Scientist: What surface does this nanobody cover on its target, a regulator of ribonuclease activity B domain-containing protein from Novosphingobium? Here are the sequences, each numbered sequentially rather than by an antibody scheme.

Target: MALLDENAKFLKEFAEEGLDLTQIRAVEFAHVFAEPADADAFAEAAVSEDASVDILEPEDEGDPWEVAVTYELVPTAEAITAIEEKLETLAEKHNGESDGWGIYDDE

Starting nanobody: QVQLVETGGGLVQTGGSLRLSCKASGRNIRRYDMGWFRQAPGKERDFVAKISSSGSSTTYADSVKGRFTISRDNASNMVYLLMNNLKPEDTAVYYCAAWPAIIWVGKHEPDYDYWGQGTQVTVSS

The predicted pose of the binder on its target:
């Protein structure tokens, strides 16, 4: 199943559970890195007018560094998939990988 | 894992004020809705107040509206409950709680609800 189709299915499930997907929502994309320098480089590259970027230190020794990129947008499958693919490619350039995405449920 | 520790409880006279604090550790609370509950001896745990992860939305139990204010400081990983005009019926153990604010898909590991151990508030006549 293509990534777009998977994200469309997840969004349909969220809507069925009562999440209003017609409104702007915070959508967060997680990425993990073994080295802090790579996390820093990815975070710098990911900064944009439309996104906020947070670097999250490992909780325990040996855990990866996490960089969360958060957009405020109307969560369509097309928009989420495009961002997910773009950030995955960028993370891979910096020796990192995608770790999922999520929608804030605080409305 | 998130650990929540409440402080600021104590003995206060009717009409008095207290500010409860909840210090979170382990993860930053920016990903969590936060709230306060209370439980008097022999009673069920009752909802007091809730604040959304961004701080943009607050909800209060009717019994505390206009007297209590919930707030959060994500940078310091703190949640507060300012309690004014306290009454004897406010006497209880107050608990801080956290709920995941994000519905995740993909590889990100599932998360849980978290509770503190509580702090005693006693309001004397």
């Amino acid at each position: 199943m293509a990534l777009l189709d998977e994200n469309a299915k997840f969004l349909k499930e969220f809507a069925e559970e009562g999440l209003d997907l017609t409104q702007i929502r915070a959508v967060e994309f997680a990425h993990v890195f073994a080295e802090p320098a790579d996390a820093d480089a990815f975070a710098e590259a990911a900064v944009s007018e439309d996104a906020s970027v947070d670097i999250l230190e490992p909780e325990d020794e040996g855990d990866p560094w996490e960089v969360a990129v958060t957009y405020e947008l109307v969560p369509t499958a097309e928009a989420i998939t495009a961002i997910e693919e773009k950030l995955e490619t960028l993370a891979e350039k910096h020796n990192g990988e995608s770790d999922g995405w999520g929608i804030y449920d605080d409305e | 894992q998130v650990q929540l520790v409440e402080t600021g409880g104590g003995l206060v006279q009717t009409g008095g004020s207290l500010r409860l604090s909840c210090k979170a550790s382990g993860r930053n609370i920016r990903r969590y809705d936060m709230g306060w509950f209370r439980q008097a001896p022999g009673k069920e745990r009752d909802f007091v107040a809730k604040i959304s992860s961004s701080g943009s939305s607050t909800t209060y139990a009717d019994s505390v509206k206009g007297r209590f204010t919930i707030s959060r400081d994500n940078a310091s990983n703190m949640v507060y409950l300012l309690m004014n005009n306290l009454k004897p019926e406010d006497t209880a153990v107050y608990y801080c709680a956290a709920w995941p604010a994000i519905i995740w898909v993909g590889k990100h590991e599932p998360d849980y609800d978290y509770w503190g151990q509580g702090t005693q508030v006693t309001v004397s006549s």

Colleague: It covers an acidic sheet and its edge strand. The binder's CDR1 faces the target's E28, D54, E59 and E66, while CDR2 meets the tail around D106. CDR3 pairs with the edge strand and reaches the target's helical F10 and F14. All structures and binding effects here are computed, not measured.

Scientist: The first trial combines R31Y and I103W. The binder's R31 forms salt bridges with the target's E28 and E66, and its I103 rests against F14 and D105. What happens?

Colleague: The pair is predicted to impair binding. Tryptophan reaches the target's E17 and L19, but tyrosine moves to A26, Y104 and D106, and the pose shifts. Losing the salt bridges may outweigh the added packing, though either replacement could be responsible.

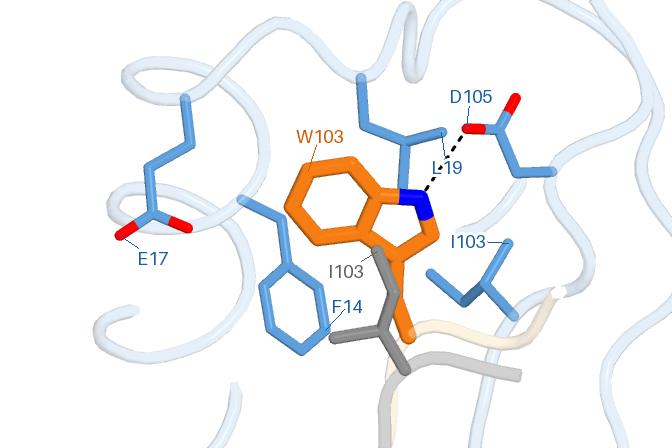
I103W by the target's F14, E17, L19 and D105, with the old side chain gray, the new one orange and target residues blue. These views use one predicted model apiece and draw its polar contacts as dashes; a bond that most other predictions lack is treated as absent in the text.

Scientist: How about S53D with V105L? The binder's S53 touches the target's Y104 and hydrogen-bonds to D106, while V105 sits against F10, F14 and W101.

Colleague: That design is less likely to bind, by the model. Leucine keeps valine's partners. Aspartate loses the hydrogen bond and lies near the target's E107, so charge repulsion is a plausible, unisolated cause.

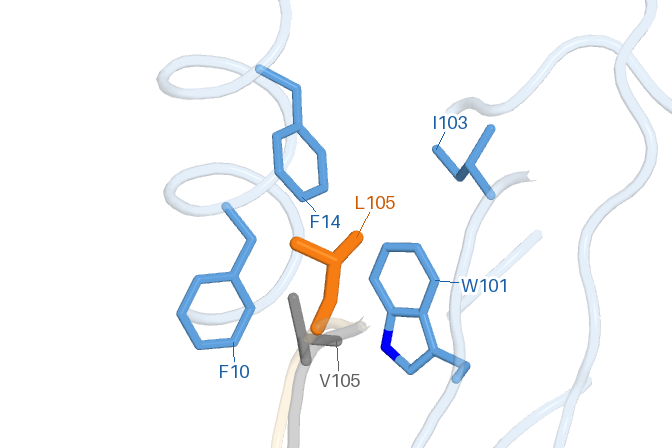
V105L with the target's F10, F14, W101 and I103.

Scientist: And W99T, at a CDR3 position with no stable target contact?

Colleague: It is inferior by the score. Threonine makes no steady contact either, yet the pose moves and the binder's R27 and R30 lose their salt bridges to E59 and E28. Perhaps the tryptophan supports the loop's shape.

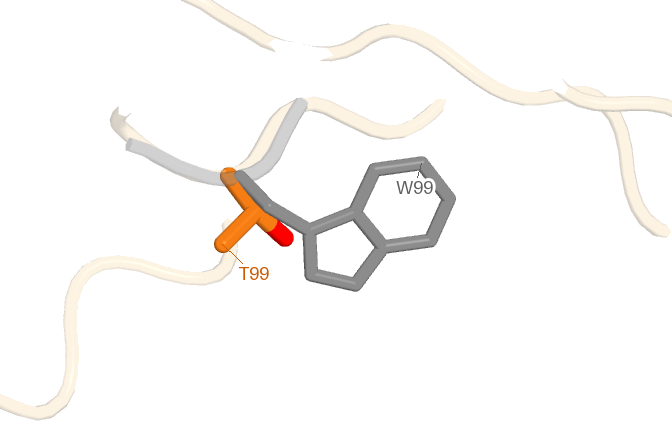
W99T, with the old binder laid onto the new pose and no target residue close enough to draw.

Scientist: Take S52G with I103V. The binder's S52 touches the target's D106, and its I103 pairs with the backbone of the target's own I103.

Colleague: Predicted binding is about unchanged. Glycine lets go of D106, while valine keeps the backbone pairing and the F14 contact. A smaller branched side chain seems sufficient there, but the working design stays.

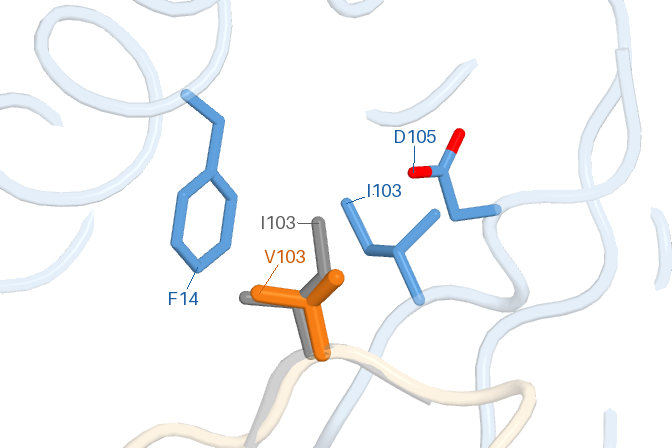
I103V beside the target's F14, I103 and D105.

Scientist: What of W104M and H108R? The binder's W104 lies across the target's E28, A30, G100, W101 and G102, and H108 makes a backbone hydrogen bond with D99.

Colleague: Together they are predicted to diminish binding. Methionine retains only the target's W101, and arginine merely grazes D99. Glycines leave room on a sheet that a flat ring probably fills better than a flexible chain, although both replacements lose contacts.

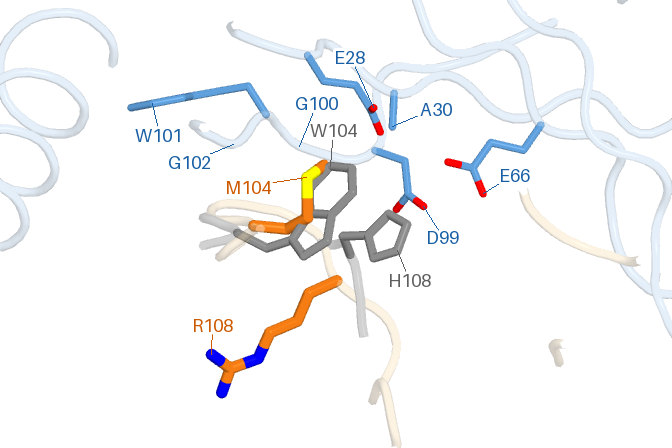
W104M and H108R among the target's E28, A30, D99, G100, W101 and G102.

Scientist: Then come I102T and K107R. The binder's I102 rests on the target's G102 and Y104, and K107 leans on D99.

Colleague: By the model, this one is less likely to bind. Arginine gains a salt bridge with the target's D99, but the binder's H108 loses its backbone bond there. Threonine leaves G102 and touches the target's I103 and Y104. Reduced nonpolar cover might contribute.

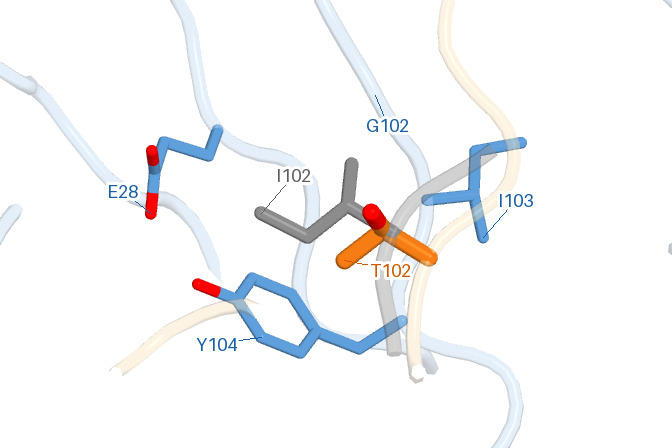
I102T near the target's E28, G102, I103 and Y104.

Scientist: Does Y112E matter? That CDR3 tyrosine has no lasting contact with the target.

Colleague: The design is level by the score and is not kept. Glutamate also stays clear of the target, which probably explains why the extra negative charge is tolerated.

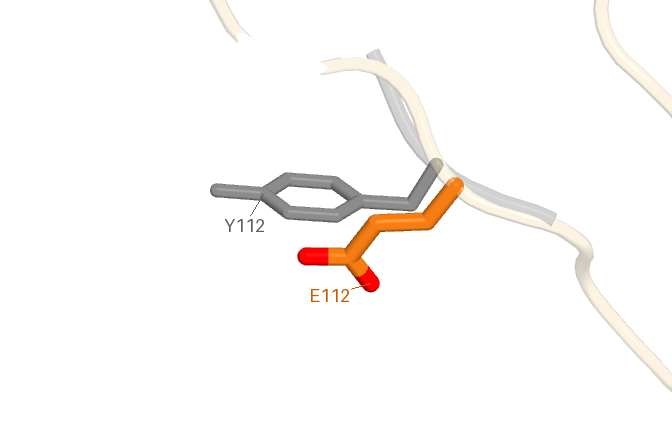
Y112E, with no target residue near enough to be shown.

Scientist: In CDR1, consider G26F with R30P. The binder's G26 brushes the target's E59, while R30 forms salt bridges with E28 and D54 and hydrogen-bonds to Y104.

Colleague: The combination is predicted to impair binding. Neither new residue holds the target, and the binder's R27 loses its bridge to E59. Removing arginine from an acidic patch is a likely cost, though both replacements could also distort the loop.

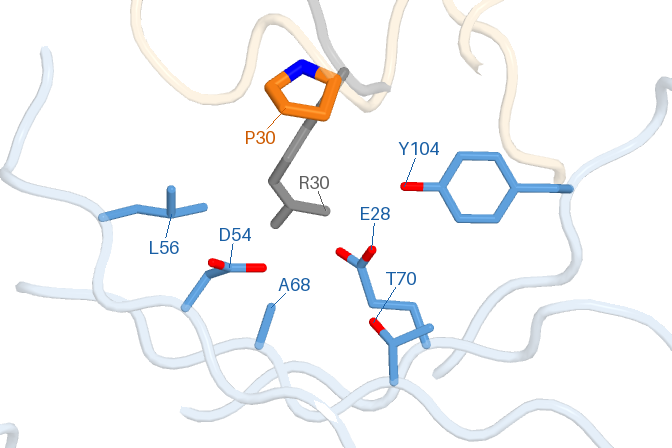
R30P facing the target's E28, D54, L56 and Y104.

Scientist: Suppose I103V comes with S53N. The old binder residues touch the target's F14 and D105, and Y104 and D106, respectively.

Colleague: The model sees little difference, so the working design stands. Valine again holds the target's F14 and the strand pairing. Asparagine keeps Y104 but drops the D106 hydrogen bond, suggesting that this bond is dispensable in this design.

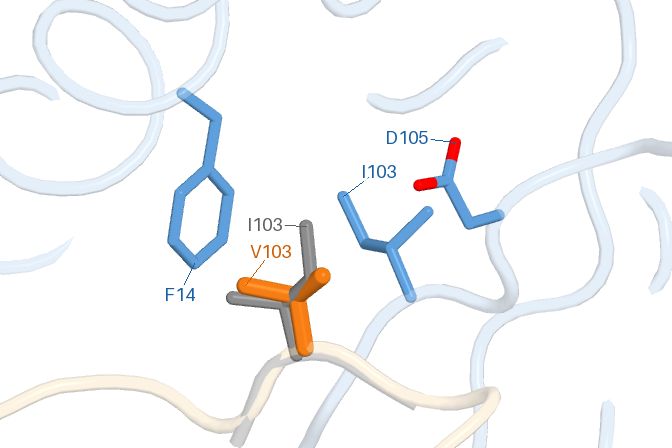
I103V with the target's F14, I103 and D105.

Scientist: And R30Y with I103W, replacing the binder's contacts from arginine to the target's E28, D54 and Y104, and from isoleucine to F14 and D105?

Colleague: The result is inferior by the score. Tyrosine finds no steady partner, tryptophan extends to the target's E17 and L19, and the binder's R31 leaves E28 and E66. Both tryptophan designs shift the pose, but both also remove an arginine, so bulk cannot be singled out.

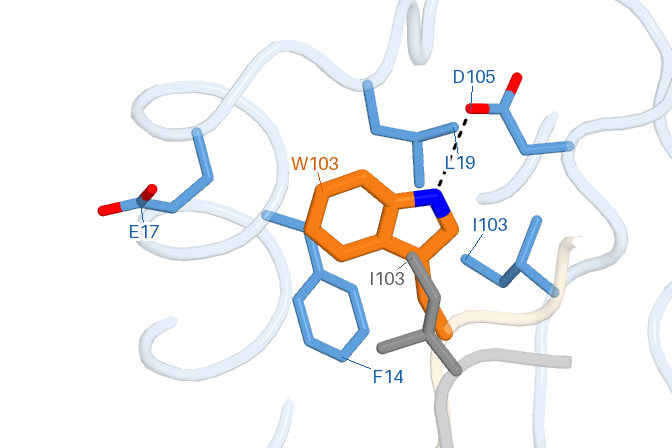
I103W against the target's F14, E17, L19 and D105.

Scientist: What about N28P and D33S? The binder's N28 has no steady contact, and D33 lies near the target's similarly charged D106.

Colleague: These are predicted to boost binding, and both enter the working design. Proline settles against the target's L56 and may stiffen CDR1. Serine turns a likely repulsion into a hydrogen bond with D106. Either or both could supply the gain.

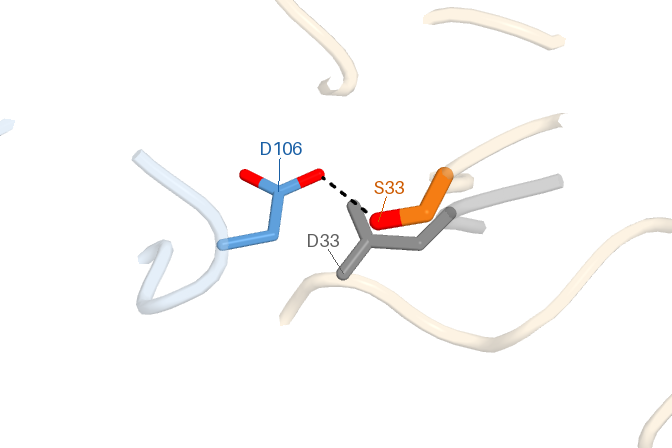
D33S next to the target's D106.

Scientist: On that background, the binder's H108 hydrogen-bonds to the target's E66 and to the backbone of D99. What does H108N do?

Colleague: It is predicted to improve binding and is carried forward. Asparagine itself has no steady contact, but the binder's K107 trades a salt bridge with the target's E97 for bridges with E66 and D99. Removing histidine may let the lysine take a more favorable position.

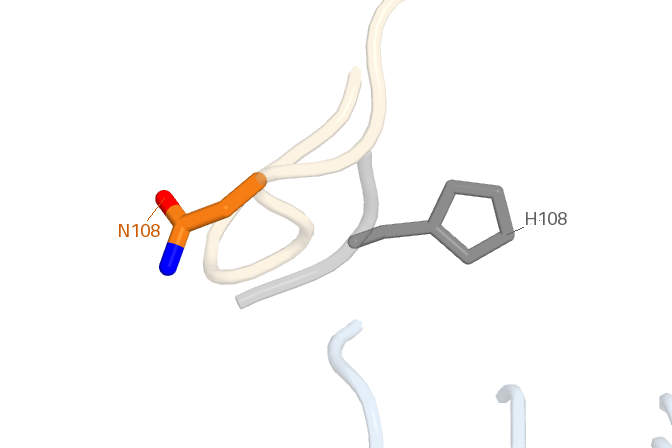
H108N, with the old binder laid onto the new pose and no target residue within drawing distance.

Scientist: Now I102E and G106S. The binder's I102 covers the target's G102, I103 and Y104, while G106 skims D99 and G100.

Colleague: That design is far less likely to bind, by the model. It has no reliable pose, so new contacts cannot be read. Burying a carboxylate against an acidic target could be costly, as could losing glycine's flexibility.

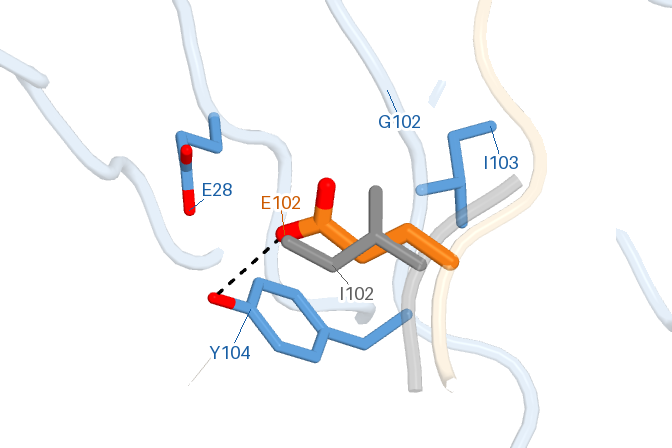
I102E with the target's E28, G102, I103 and Y104.

Scientist: What about R30N alone, where the binder's arginine still engages the target's E28, D54 and Y104?

Colleague: It is predicted to diminish binding. Asparagine only brushes D54 and Y104, and the salt bridges vanish. This isolates position 30 and suggests that it needs length and positive charge, consistent with the proline and tyrosine trials.

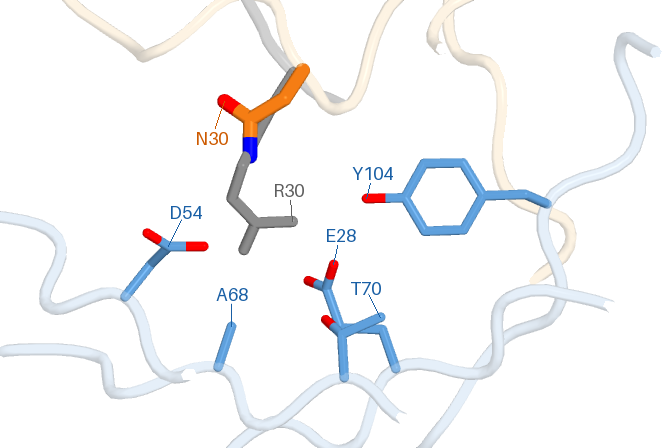
R30N opposite the target's E28, D54 and Y104.

Scientist: In CDR2, how do S52N and S53R fare? The binder's S52 now touches the target's D106 and hydrogen-bonds to E107, while S53 touches Y104 and hydrogen-bonds to D106.

Colleague: The pair is far inferior by the score. Asparagine loses E107, and arginine gains a salt bridge with D106. Meanwhile the binder's P28 leaves L56 and R30 loses its bridge to E28, so the damage may lie in CDR1.

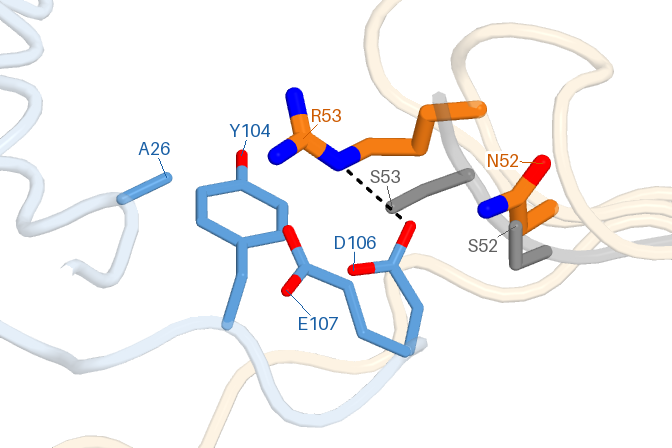
S53R and S52N near the target's A26, Y104, D106 and E107.

Scientist: And S53R by itself, replacing that serine's contacts with the target's Y104 and D106?

Colleague: It is predicted to impair binding severely. The same new bridge forms and the same CDR1 contacts go, so S52N is not needed for the loss. The long side chain probably disturbs how CDR1 sits, despite its complementary charge.

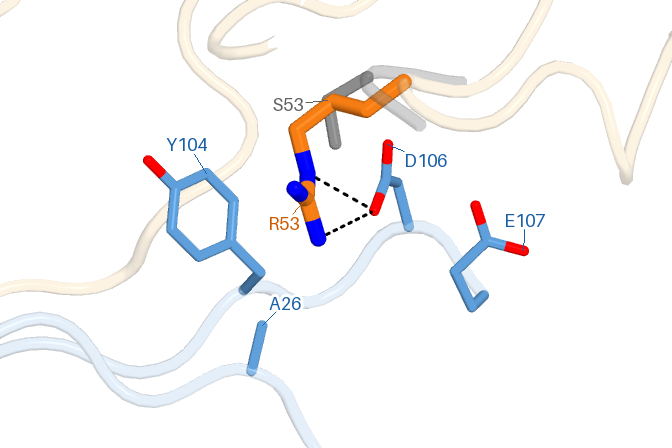
S53R alone by the target's A26, Y104, D106 and E107.

Scientist: Consider S54R with A101V. The binder's S54 hydrogen-bonds to the target's E107, and A101 nestles against Y104 and D106 while pairing with the backbone of D105.

Colleague: The model rates this design less likely to bind. Arginine exchanges the hydrogen bonds for a salt bridge with E107, and valine keeps alanine's partners. These contacts do not clearly explain the decline.

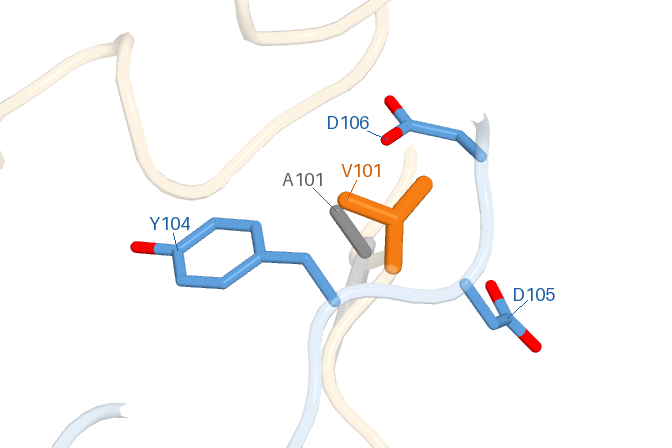
A101V beside the target's Y104, D105 and D106.

Scientist: What happens with S33D and G106N? The binder's S33 hydrogen-bonds to the target's D106, and G106 lightly touches D99 and G100.

Colleague: They are predicted to diminish binding. Asparagine only grazes the target's E6, D99 and G100. Aspartate loses D106, and the binder's S52, S54 and S56 lose their hydrogen bonds to E107. Restored negative charge may push the tail away, though G106N could contribute.

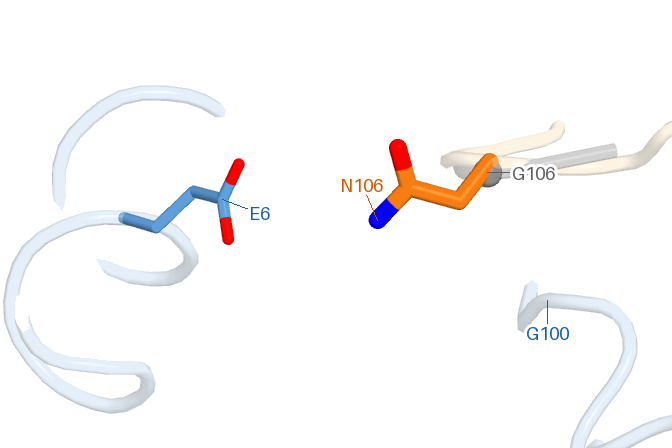
G106N near the target's E6 and G100.

Scientist: And A101H with I103M? The binder's A101 sits against the target's Y104 and D106, and its I103 against F14 and D105.

Colleague: That is far inferior by the score. Both keep their backbone pairing, but histidine leaves Y104 and D106 for D105, and methionine stretches to E17 and L19. The pose shifts, and the binder's R27, P28 and R30 lose contacts. Larger side chains here may pry the binder out of position.

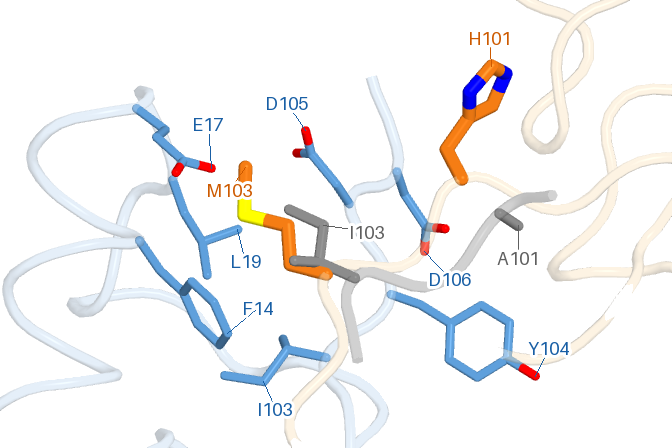
I103M and A101H with the target's F14, E17, L19, Y104, D105 and D106.

Scientist: Which design is best overall?

Colleague: The one carrying N28P, D33S and H108N. It is far superior to the start by the score, with a confidently predicted interface.

Final nanobody: QVQLVETGGGLVQTGGSLRLSCKASGRPIRRYSMGWFRQAPGKERDFVAKISSSGSSTTYADSVKGRFTISRDNASNMVYLLMNNLKPEDTAVYYCAAWPAIIWVGKNEPDYDYWGQGTQVTVSS

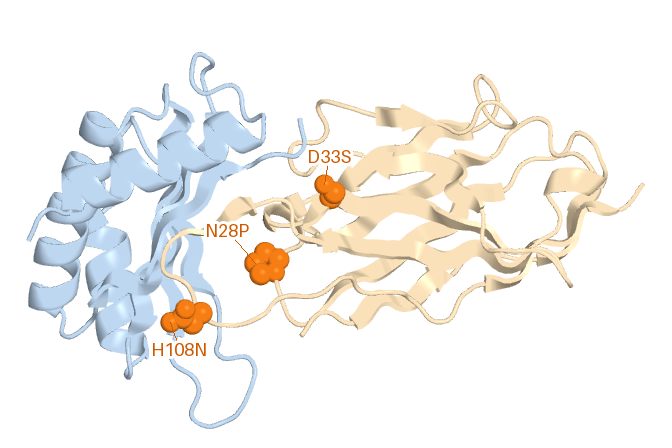
The whole final complex, with the target pale blue, the binder pale orange and side chains that differ from the start as orange spheres.

Scientist: So what does this target want from a binder?

Colleague: The predictions favor a CDR3 that pairs with the target's edge strand, with a small residue at binder position 101, branched nonpolar ones at 102, 103 and 105, and tryptophan at 104. W99 appears to support it indirectly. Much of that pattern rests on paired replacements.

They also favor positive charge at binder positions 27, 30, 31 and 107, facing the target's E59, E28, D54, E66 and D99, with the clearest evidence for R30. Binder P28 suits the target's L56, N108 seems to free K107, and serines at 33, 52, 53, 54 and 56 suit the acidic tail. The things to avoid are negative charge near that tail or at 102, arginine at 53, and added bulk whose new contacts come at the expense of the CDR1 salt bridges.